The target is an HSP20 family protein from Verrucomicrobiota, a relative of the small heat shock chaperones; the sequence may cover just one domain.

Target sequence: MTNAIADQLQRLHFASVGMPPAAWHPAVNVYAYADRLEVCVELAGVPKSEIEIEVEARRLSIRGERMAPERGCDRPPCGRLLVMEITDGAFERVLNLPVDVRVENAQATQENGMVWITLPRALA

Starting minibinder, 86 residues: HLQVVPVGNRALRLEMLEKRIARYRRNIKEYERRIRRVRRNLRSPDYSEEEKEVLRKVERHLIENKRAAEFFLNEAIAVYERVKRQ

Co-folded model of the target and the binder:
């Protein structure tokens, strides 16, 4: 009972006035299998060193930062920005998981700008 | 492979929080550097008014990103201190 209320309040954290100012909100897909969850996070251009993944039995947190992309300019005149549409800045996603997962066996890889997180289910 | 940190592993969590704090401090300094550069360019007669309008958007965006990073830095420090006391 108490844990369910805390989980509910945590889910509402993103919807409430006064939430932390996350600059952008990376898109996520979650896939359910009999033995695991797989989570895909769209993080194009984010180096591995800027990605933090934290897990507990019913919660997954992904945090980091994407600096606005720039190419170096060794020899002026440098390029001038005309359009700025790529999202950047600090990001955070906190996902409440629908099943208990085995935190010790969680794994993550990065490929083609996507971060894949494998969360084996706690089968009991 | 990316590292996945279990919340129950105090040592790994403290290490991750130390890295997070260092990362936000580094990125705040980079935002400050970029803001100074944009402000210099806004004072330059070499930019057209249309180009300066884009630069003003960039400045505002950088200020907002710096504020967000400062918020997350303060939050990370608070979490670090709480976990360390446990």

The site spanned several target strands and loops. The binder's N-terminal segment lay along target Ile53 and Val55, near Ala108. Its first helix faced an acidic stretch including Glu50, Glu65 and Glu70, and its second ran from Arg80 past Asp88 to Pro20 and Glu92. Every structure and binding outcome here was computed, and none was measured.

Each mutant was built on, and compared with, the best design so far, called the reference. Edited residues belong to the binder, and the residues they touch belong to the target.

## Mutant 1: V4I, Y31I

Val4 sat among Ile53, Val55, Ala106, Gln107 and Ala108, while Tyr31 hydrogen-bonded to Glu65 and rested on Met67. Basically, these edits pushed predicted binding downward. Ile4 kept the same neighbours, but Ile31 hardly reached its partners. Losing the tyrosine's hydroxyl and ring is the likelier cause, though the edits were not separated.

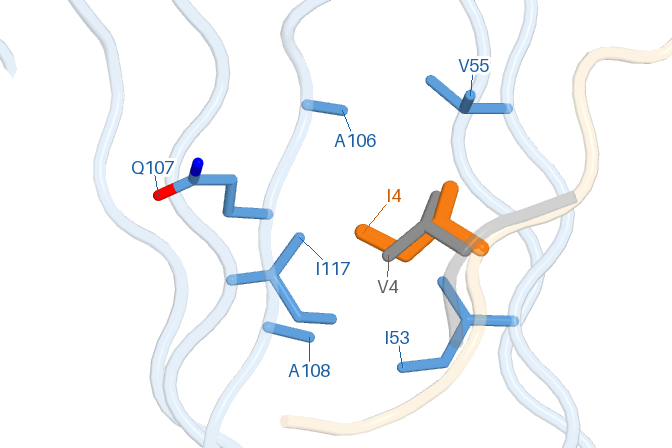
V4I beside Ile53, Val55 and Ala108, with the old side chain gray, the new one orange and target residues blue. Throughout, dashed lines are the polar contacts of just the one model drawn; the text counts only contacts that most of the models share.

## Mutant 2: V4W, R34K, V54L

Val4 occupied its hydrophobic pocket, Arg34 held Glu70 and the Ala68 backbone, and Val54 touched Leu81 and Leu82. Carrying these edits, the binder was predicted to interact more weakly than the reference. Trp4 retained only Ile53 and Val55, and binder Val5 and Val7 lost their backbone hydrogen bonds to Val55, suggesting that the bulky ring pried the segment away. Lys34 kept only the salt bridge, while Leu54 preserved its contacts.

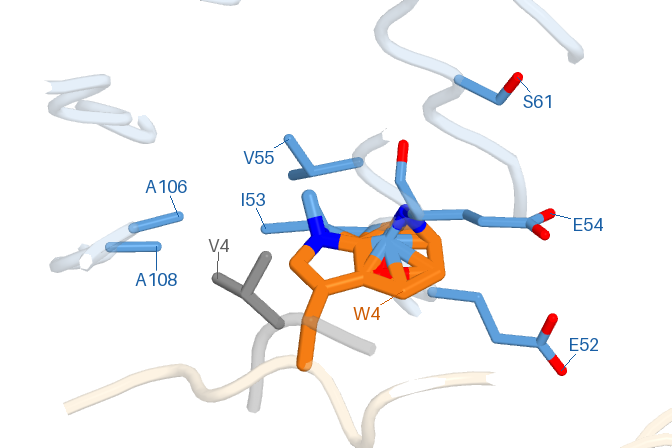
V4W with target Ile53, Val55, Ala106 and Ala108.

## Mutant 3: R26V, E51V

Arg26 formed a salt bridge with Glu50, and Glu51 another with Arg80. Predicted binding after these edits was about the same. Val26 had no stable partner, and Val51 simply leaned on Arg80. Both bridges seemed dispensable, perhaps because exposed charges are already well satisfied by water, though a new bridge from binder Arg33 to target Asp74 may have compensated.

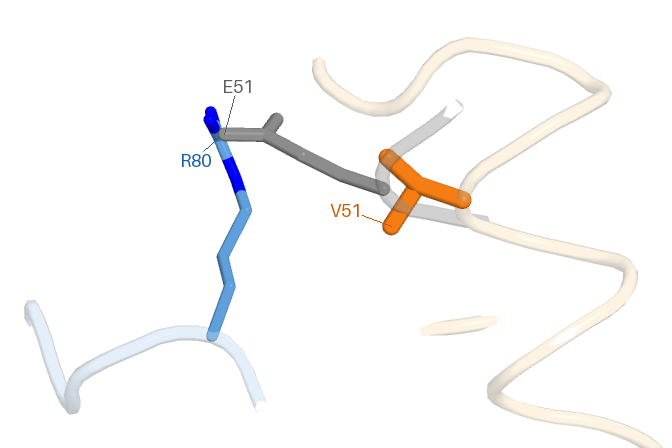
E51V with target Arg80.

## Mutant 4: V4Y, N65Y

Val4 nestled between Ile53 and Ala108, and Asn65 hydrogen-bonded to Asp88. In the prediction, this mutant looked like a worse binder than the reference. Both tyrosines found backbone hydrogen bonds, Tyr4 to Ala106 and Tyr65 to Asp88. However, the binder's backbone pairing with Val55 broke, as it had with tryptophan, again suggesting too little room for a ring at position 4.

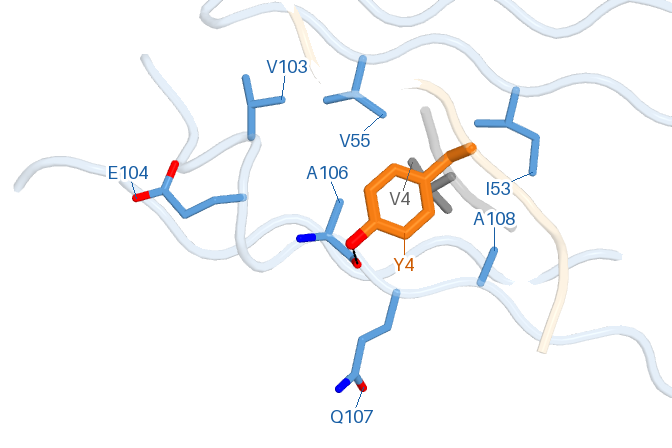
V4Y with target Ile53, Val55 and Ala106.

## Mutant 5: V38A, E75R

Val38 had no lasting target contact, and Glu75 sat near the like-charged Glu92. When these edits were modeled, the complex was stabilized, and the mutant became the reference. Arg75 formed a salt bridge with Glu92, despite lying near Arg63, while Ala38 stayed off the interface. Turning repulsion into attraction probably explains the gain, although V38A was never tested separately.

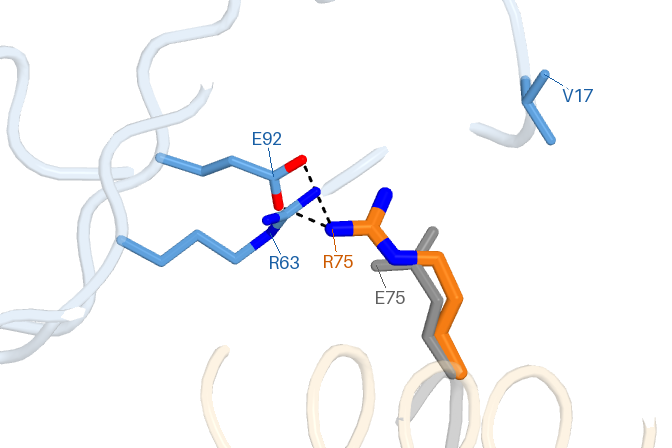
E75R with target Arg63 and Glu92.

## Mutant 6: Q3F, V5I, E51M

Gln3 grazed Ile53, Val5 paired through its backbone with Ile53 and Val55, and Glu51 bridged to Arg80. Basically, the three edits moved predicted binding downward. Phe3 still only grazed Ile53, Ile5 added packing on Glu52 and Glu54, and Met51 lay against Arg80. The bridge was gone, but mutant 3 had tolerated that, so the contacts leave this result unexplained.

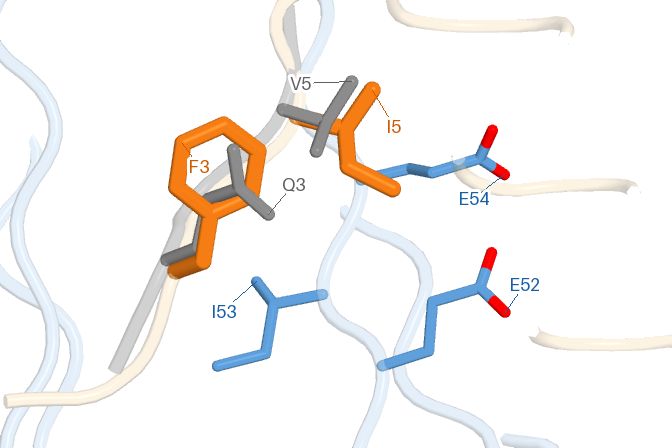
V5I and Q3F with target Glu52, Ile53 and Glu54.

## Mutant 7: L2Q, E51Q

Leu2 was tucked among Lys48, Ile51, Ile53, Ala108 and Val115, and Glu51 paired with Arg80. With these edits, the modeled interaction roughly matched that of the reference. The pose shifted, however: Gln2 left the pocket to hydrogen-bond with Thr109, binder Val4 lost Ile53 and Val55, and binder Gln3 paired with the Gln110 backbone. Gln51 only brushed Arg80. The new arrangement may have offset the lost packing.

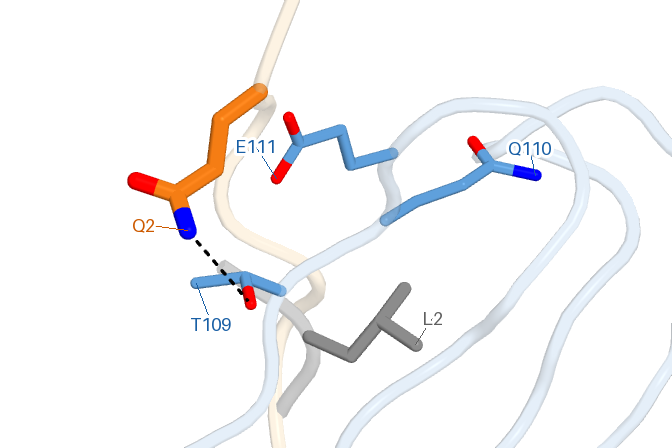
L2Q with target Thr109, Gln110 and Glu111, the old binder overlaid on the new pose.

## Mutant 8: L2F, F72K

Leu2 filled its pocket beside Ile53, and Phe72 covered Pro20, Ala90 and Glu92. Predicted binding after these edits was weaker. Phe2 kept the leucine's contacts and added Gln110, whereas Lys72 scarcely touched Ala90, and binder Ala68 and Phe71 both lost Pro21. The likelier problem was replacing an aromatic ring with a flexible, charged chain on a largely nonpolar patch.

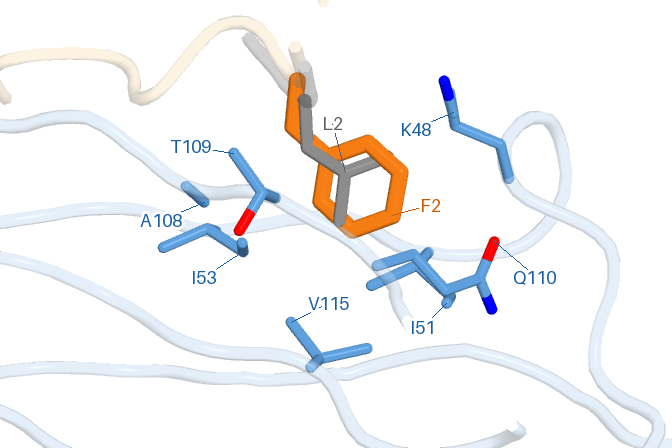
L2F with target Lys48, Ile51, Ile53, Gln110 and Val115.

## Mutant 9: P6I, E51Q

Pro6 rested on Val103, and Glu51 bridged to Arg80. The modeled mutant looked like neither a better nor a worse binder than the reference. Ile6 reached Glu104 as well, but binder Val4 lost Ala106 and Ala108, possibly cancelling any benefit. Gln51 again gave up the bridge without an evident cost.

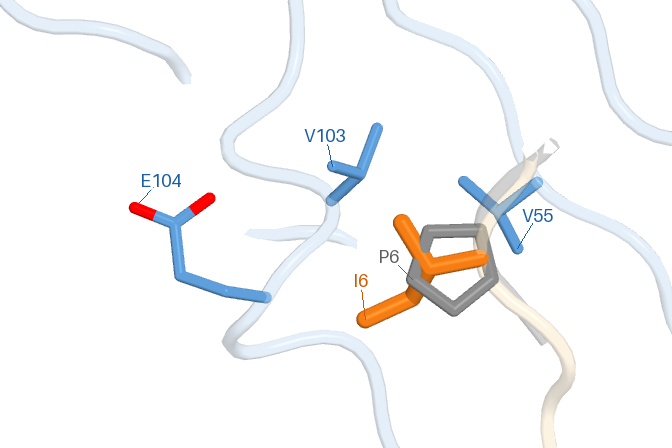
P6I with target Val103 and Glu104.

## Mutant 10: H1S, E64R, A68L

His1 skimmed Lys48, Ala108 and Thr109, Glu64 had no steady partner, and Ala68 touched Pro21. When these edits were modeled, the complex became more stable, making this the new reference. Leu68 spread across Pro21, Ala23 and Ala90, Arg64 hydrogen-bonded to the Ala22 backbone, and Ser1 remained marginal. Better filling of the nonpolar patch, the added bond, or both could account for the improvement.

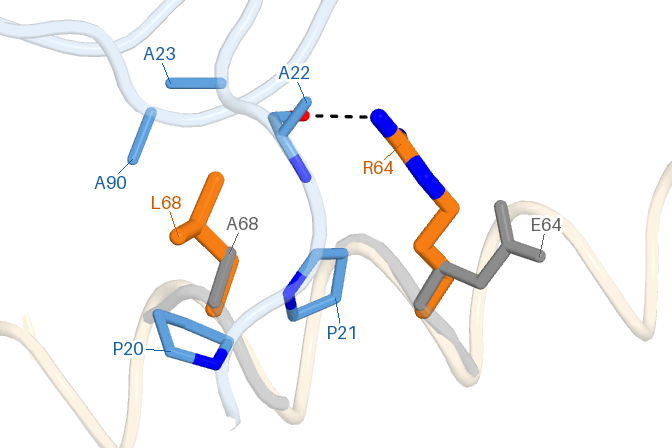
A68L and E64R with target Pro21, Ala22, Ala23 and Ala90.

## Mutant 11: R26H, F71W

Arg26 bridged to Glu50, and Phe71 lay on Pro20. Basically, the pair pushed predicted binding upward, and both edits were carried forward. Trp71 covered Met19 and Pro20 and hydrogen-bonded to the Gly18 backbone; tryptophan offers a broader ring and an NH donor that phenylalanine lacks. His26 made no stable contact, but binder Arg20 switched its salt bridging from Glu52 and Glu54 to Glu50, away from target Arg63. Either change could have helped.

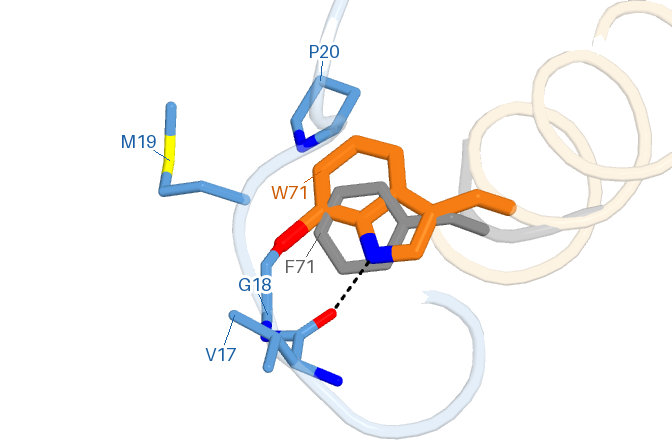
F71W with target Gly18, Met19 and Pro20.

## Mutant 12: E51H, A69V

Glu51 paired with Arg80, and Ala69 barely reached Glu65. Carrying these edits, the binder formed a weaker predicted interaction than the reference. His51 packed against Arg80, Val69 only brushed Glu65 and Ala90, and binder Arg20 swung from Glu50 back toward Arg63. Since other mutants had tolerated losing the Arg80 bridge, that rearrangement or crowding by Val69 may have mattered more.

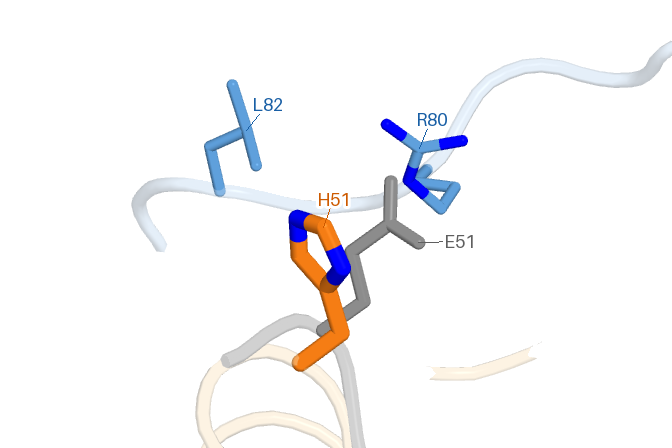
E51H with target Arg80 and Leu82.

## Mutant 13: R34L, R75E

Arg34 contacted Met67, the Ala68 backbone and Glu70, while Arg75 bridged to Glu92. Predicted binding after these edits was much weaker. Leu34 retained only a glancing contact with Met67, Glu75 again faced Glu92, and binder Arg20 left Glu50. Removing two arginines from an acidic surface, and restoring a repulsion, probably explains the large drop.

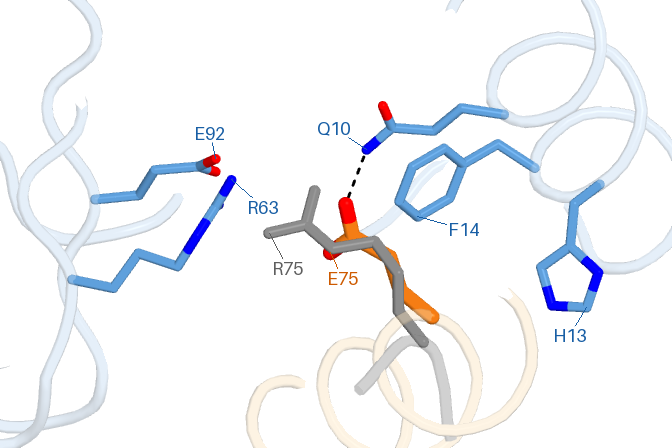
R75E with target Arg63 and Glu92.

## Mutant 14: S1N, E51Y

Ser1 lightly touched Lys48 and Ala108, and Glu51 bridged to Arg80. This mutant looked about as good a predicted binder as the reference. Asn1 stayed peripheral, while Tyr51 packed on Arg80 and hydrogen-bonded to the Leu81 backbone. Binder Asp46 and Val54 lost their holds on those same residues, suggesting an even exchange.

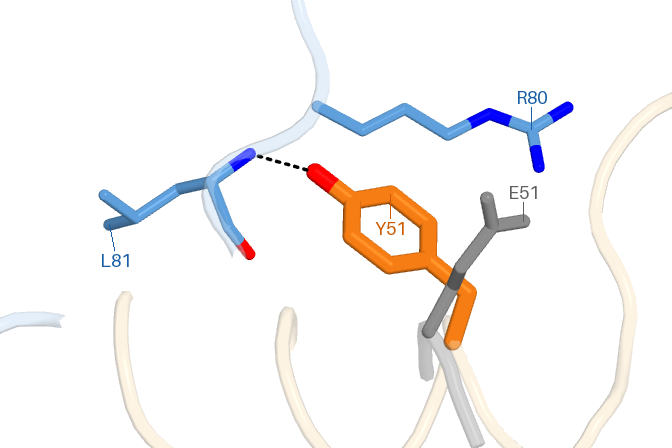
E51Y with target Arg80 and Leu81.

## Mutant 15: K57W, H61K

Lys57 grazed Met84, and His61 touched Met84 and hydrogen-bonded to Asp88. When these edits were modeled, the complex was essentially unaffected. Trp57 settled on Met84 as binder Val58 lost it, and Lys61 formed a salt bridge with Asp88. The new contacts apparently replaced old ones without adding much.

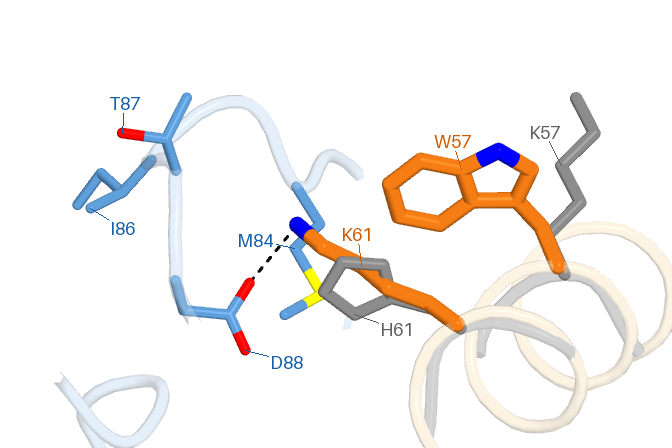
H61K and K57W with target Met84 and Asp88.

## Mutant 16: S1Y, V4T, R34L

Ser1 skirted Lys48 and Ala108, Val4 filled its pocket, and Arg34 gripped Glu70 and the Ala68 backbone. Basically, these edits sent predicted binding sharply downward. The pose shifted, with Thr4 out of the pocket, binder Leu2 off Ile51 and Ile53, and Tyr1 and Leu34 barely engaged. Threonine resembles valine in shape, but its hydroxyl is costly to bury. Mutant 7 had tolerated a similar shift, however, so losing Arg34 probably contributed.

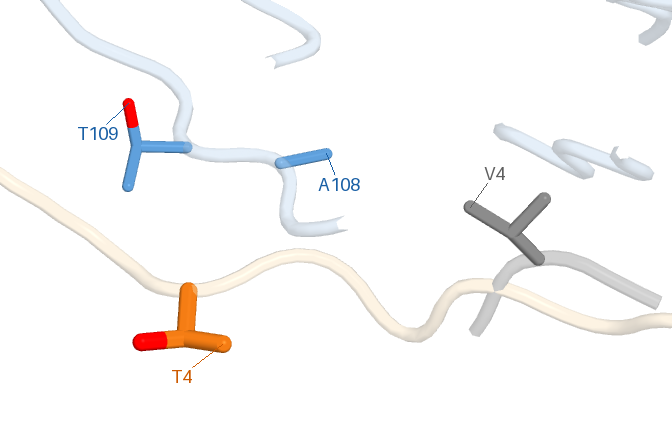
V4T with target Ala108 and Thr109, the old binder overlaid on the new pose.

## Mutant 17: L68K, R75Q

Leu68 covered Pro20, Ala23 and Ala90, and Arg75 paired with Glu92. With these edits, the modeled interaction was far weaker than that of the reference. Lys68 only skimmed Ala22, Trp24 and Ala90, Gln75 had no lasting partner, and binder Arg20 again left Glu50. Hydrophobic packing and a salt bridge vanished together, and both losses plausibly counted.

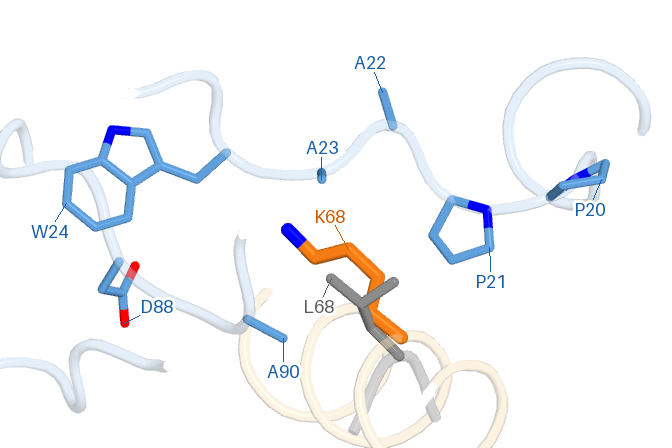
L68K with target Pro20, Ala22, Ala23, Trp24 and Ala90.

## Mutant 18: R33K, F72Y

Arg33 hardly touched Glu70, and Phe72 lay on Ala23, Ala90 and Glu92. Predicted binding after these edits was about the same. Lys33 made no steady contact, while Tyr72 kept Ala90, lost Ala23 and hydrogen-bonded to Glu92. Preserving the ring seemed sufficient, with no clear benefit from the hydroxyl.

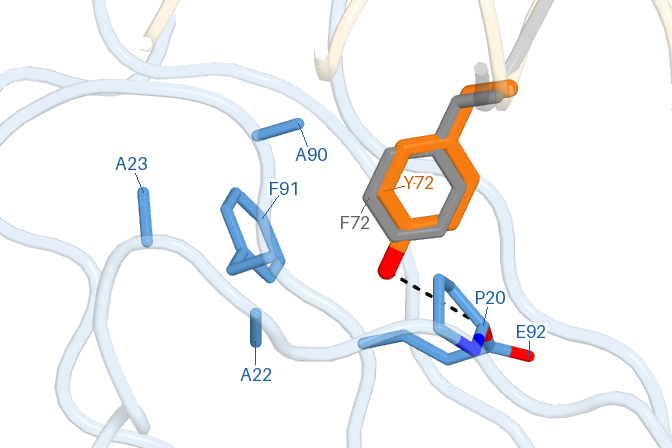
F72Y with target Ala23, Ala90 and Glu92.

## What the predictions favor

The best design was mutant 11, which accumulated H1S, R26H, V38A, E64R, A68L, F71W and E75R. Its interface was confidently modeled, and it was predicted to bind far better than the start.

Final sequence: SLQVVPVGNRALRLEMLEKRIARYRHNIKEYERRIRRARRNLRSPDYSEEEKEVLRKVERHLIRNKRLAEWFLNRAIAVYERVKRQ

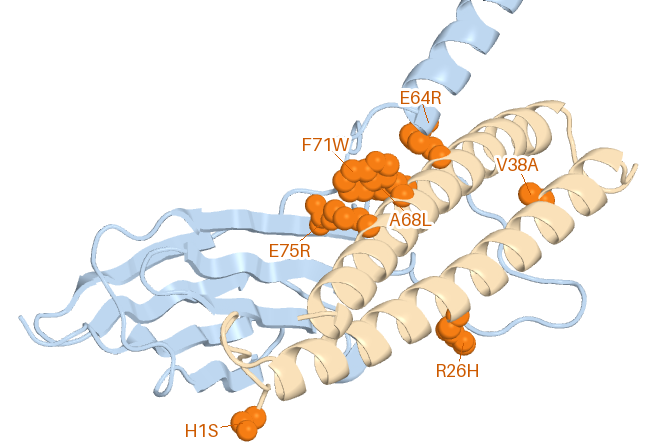
The final complex, with the target pale blue, the binder pale orange and side chains that differ from the start as orange spheres.

Because edits always came in groups, preferences at single positions remain inferences. At the N-terminus, the predictions favored valine at binder position 4, with positions 5 and 7 pairing along the target's Ile53–Val55 strand. Large rings at 4 accompanied broken pairing, and polar residues at 2 or 4 accompanied a shifted pose.

Along the first helix, they favored Tyr31 against target Glu65 and Met67, and Arg34 reaching target Glu70 and the Ala68 backbone. On the second, they favored leucine at 68, tryptophan at 71 and an aromatic ring at 72 over the target's nonpolar patch of Met19, Pro20, Ala23 and Ala90, with Arg75 facing target Glu92. Arg64 may have helped, whereas positions 1, 26 and 51 appeared more permissive.

The main things to avoid, by these predictions, were bulk or polarity at 4, lysine at 68 or 72, and loss of the arginines at 34 and 75.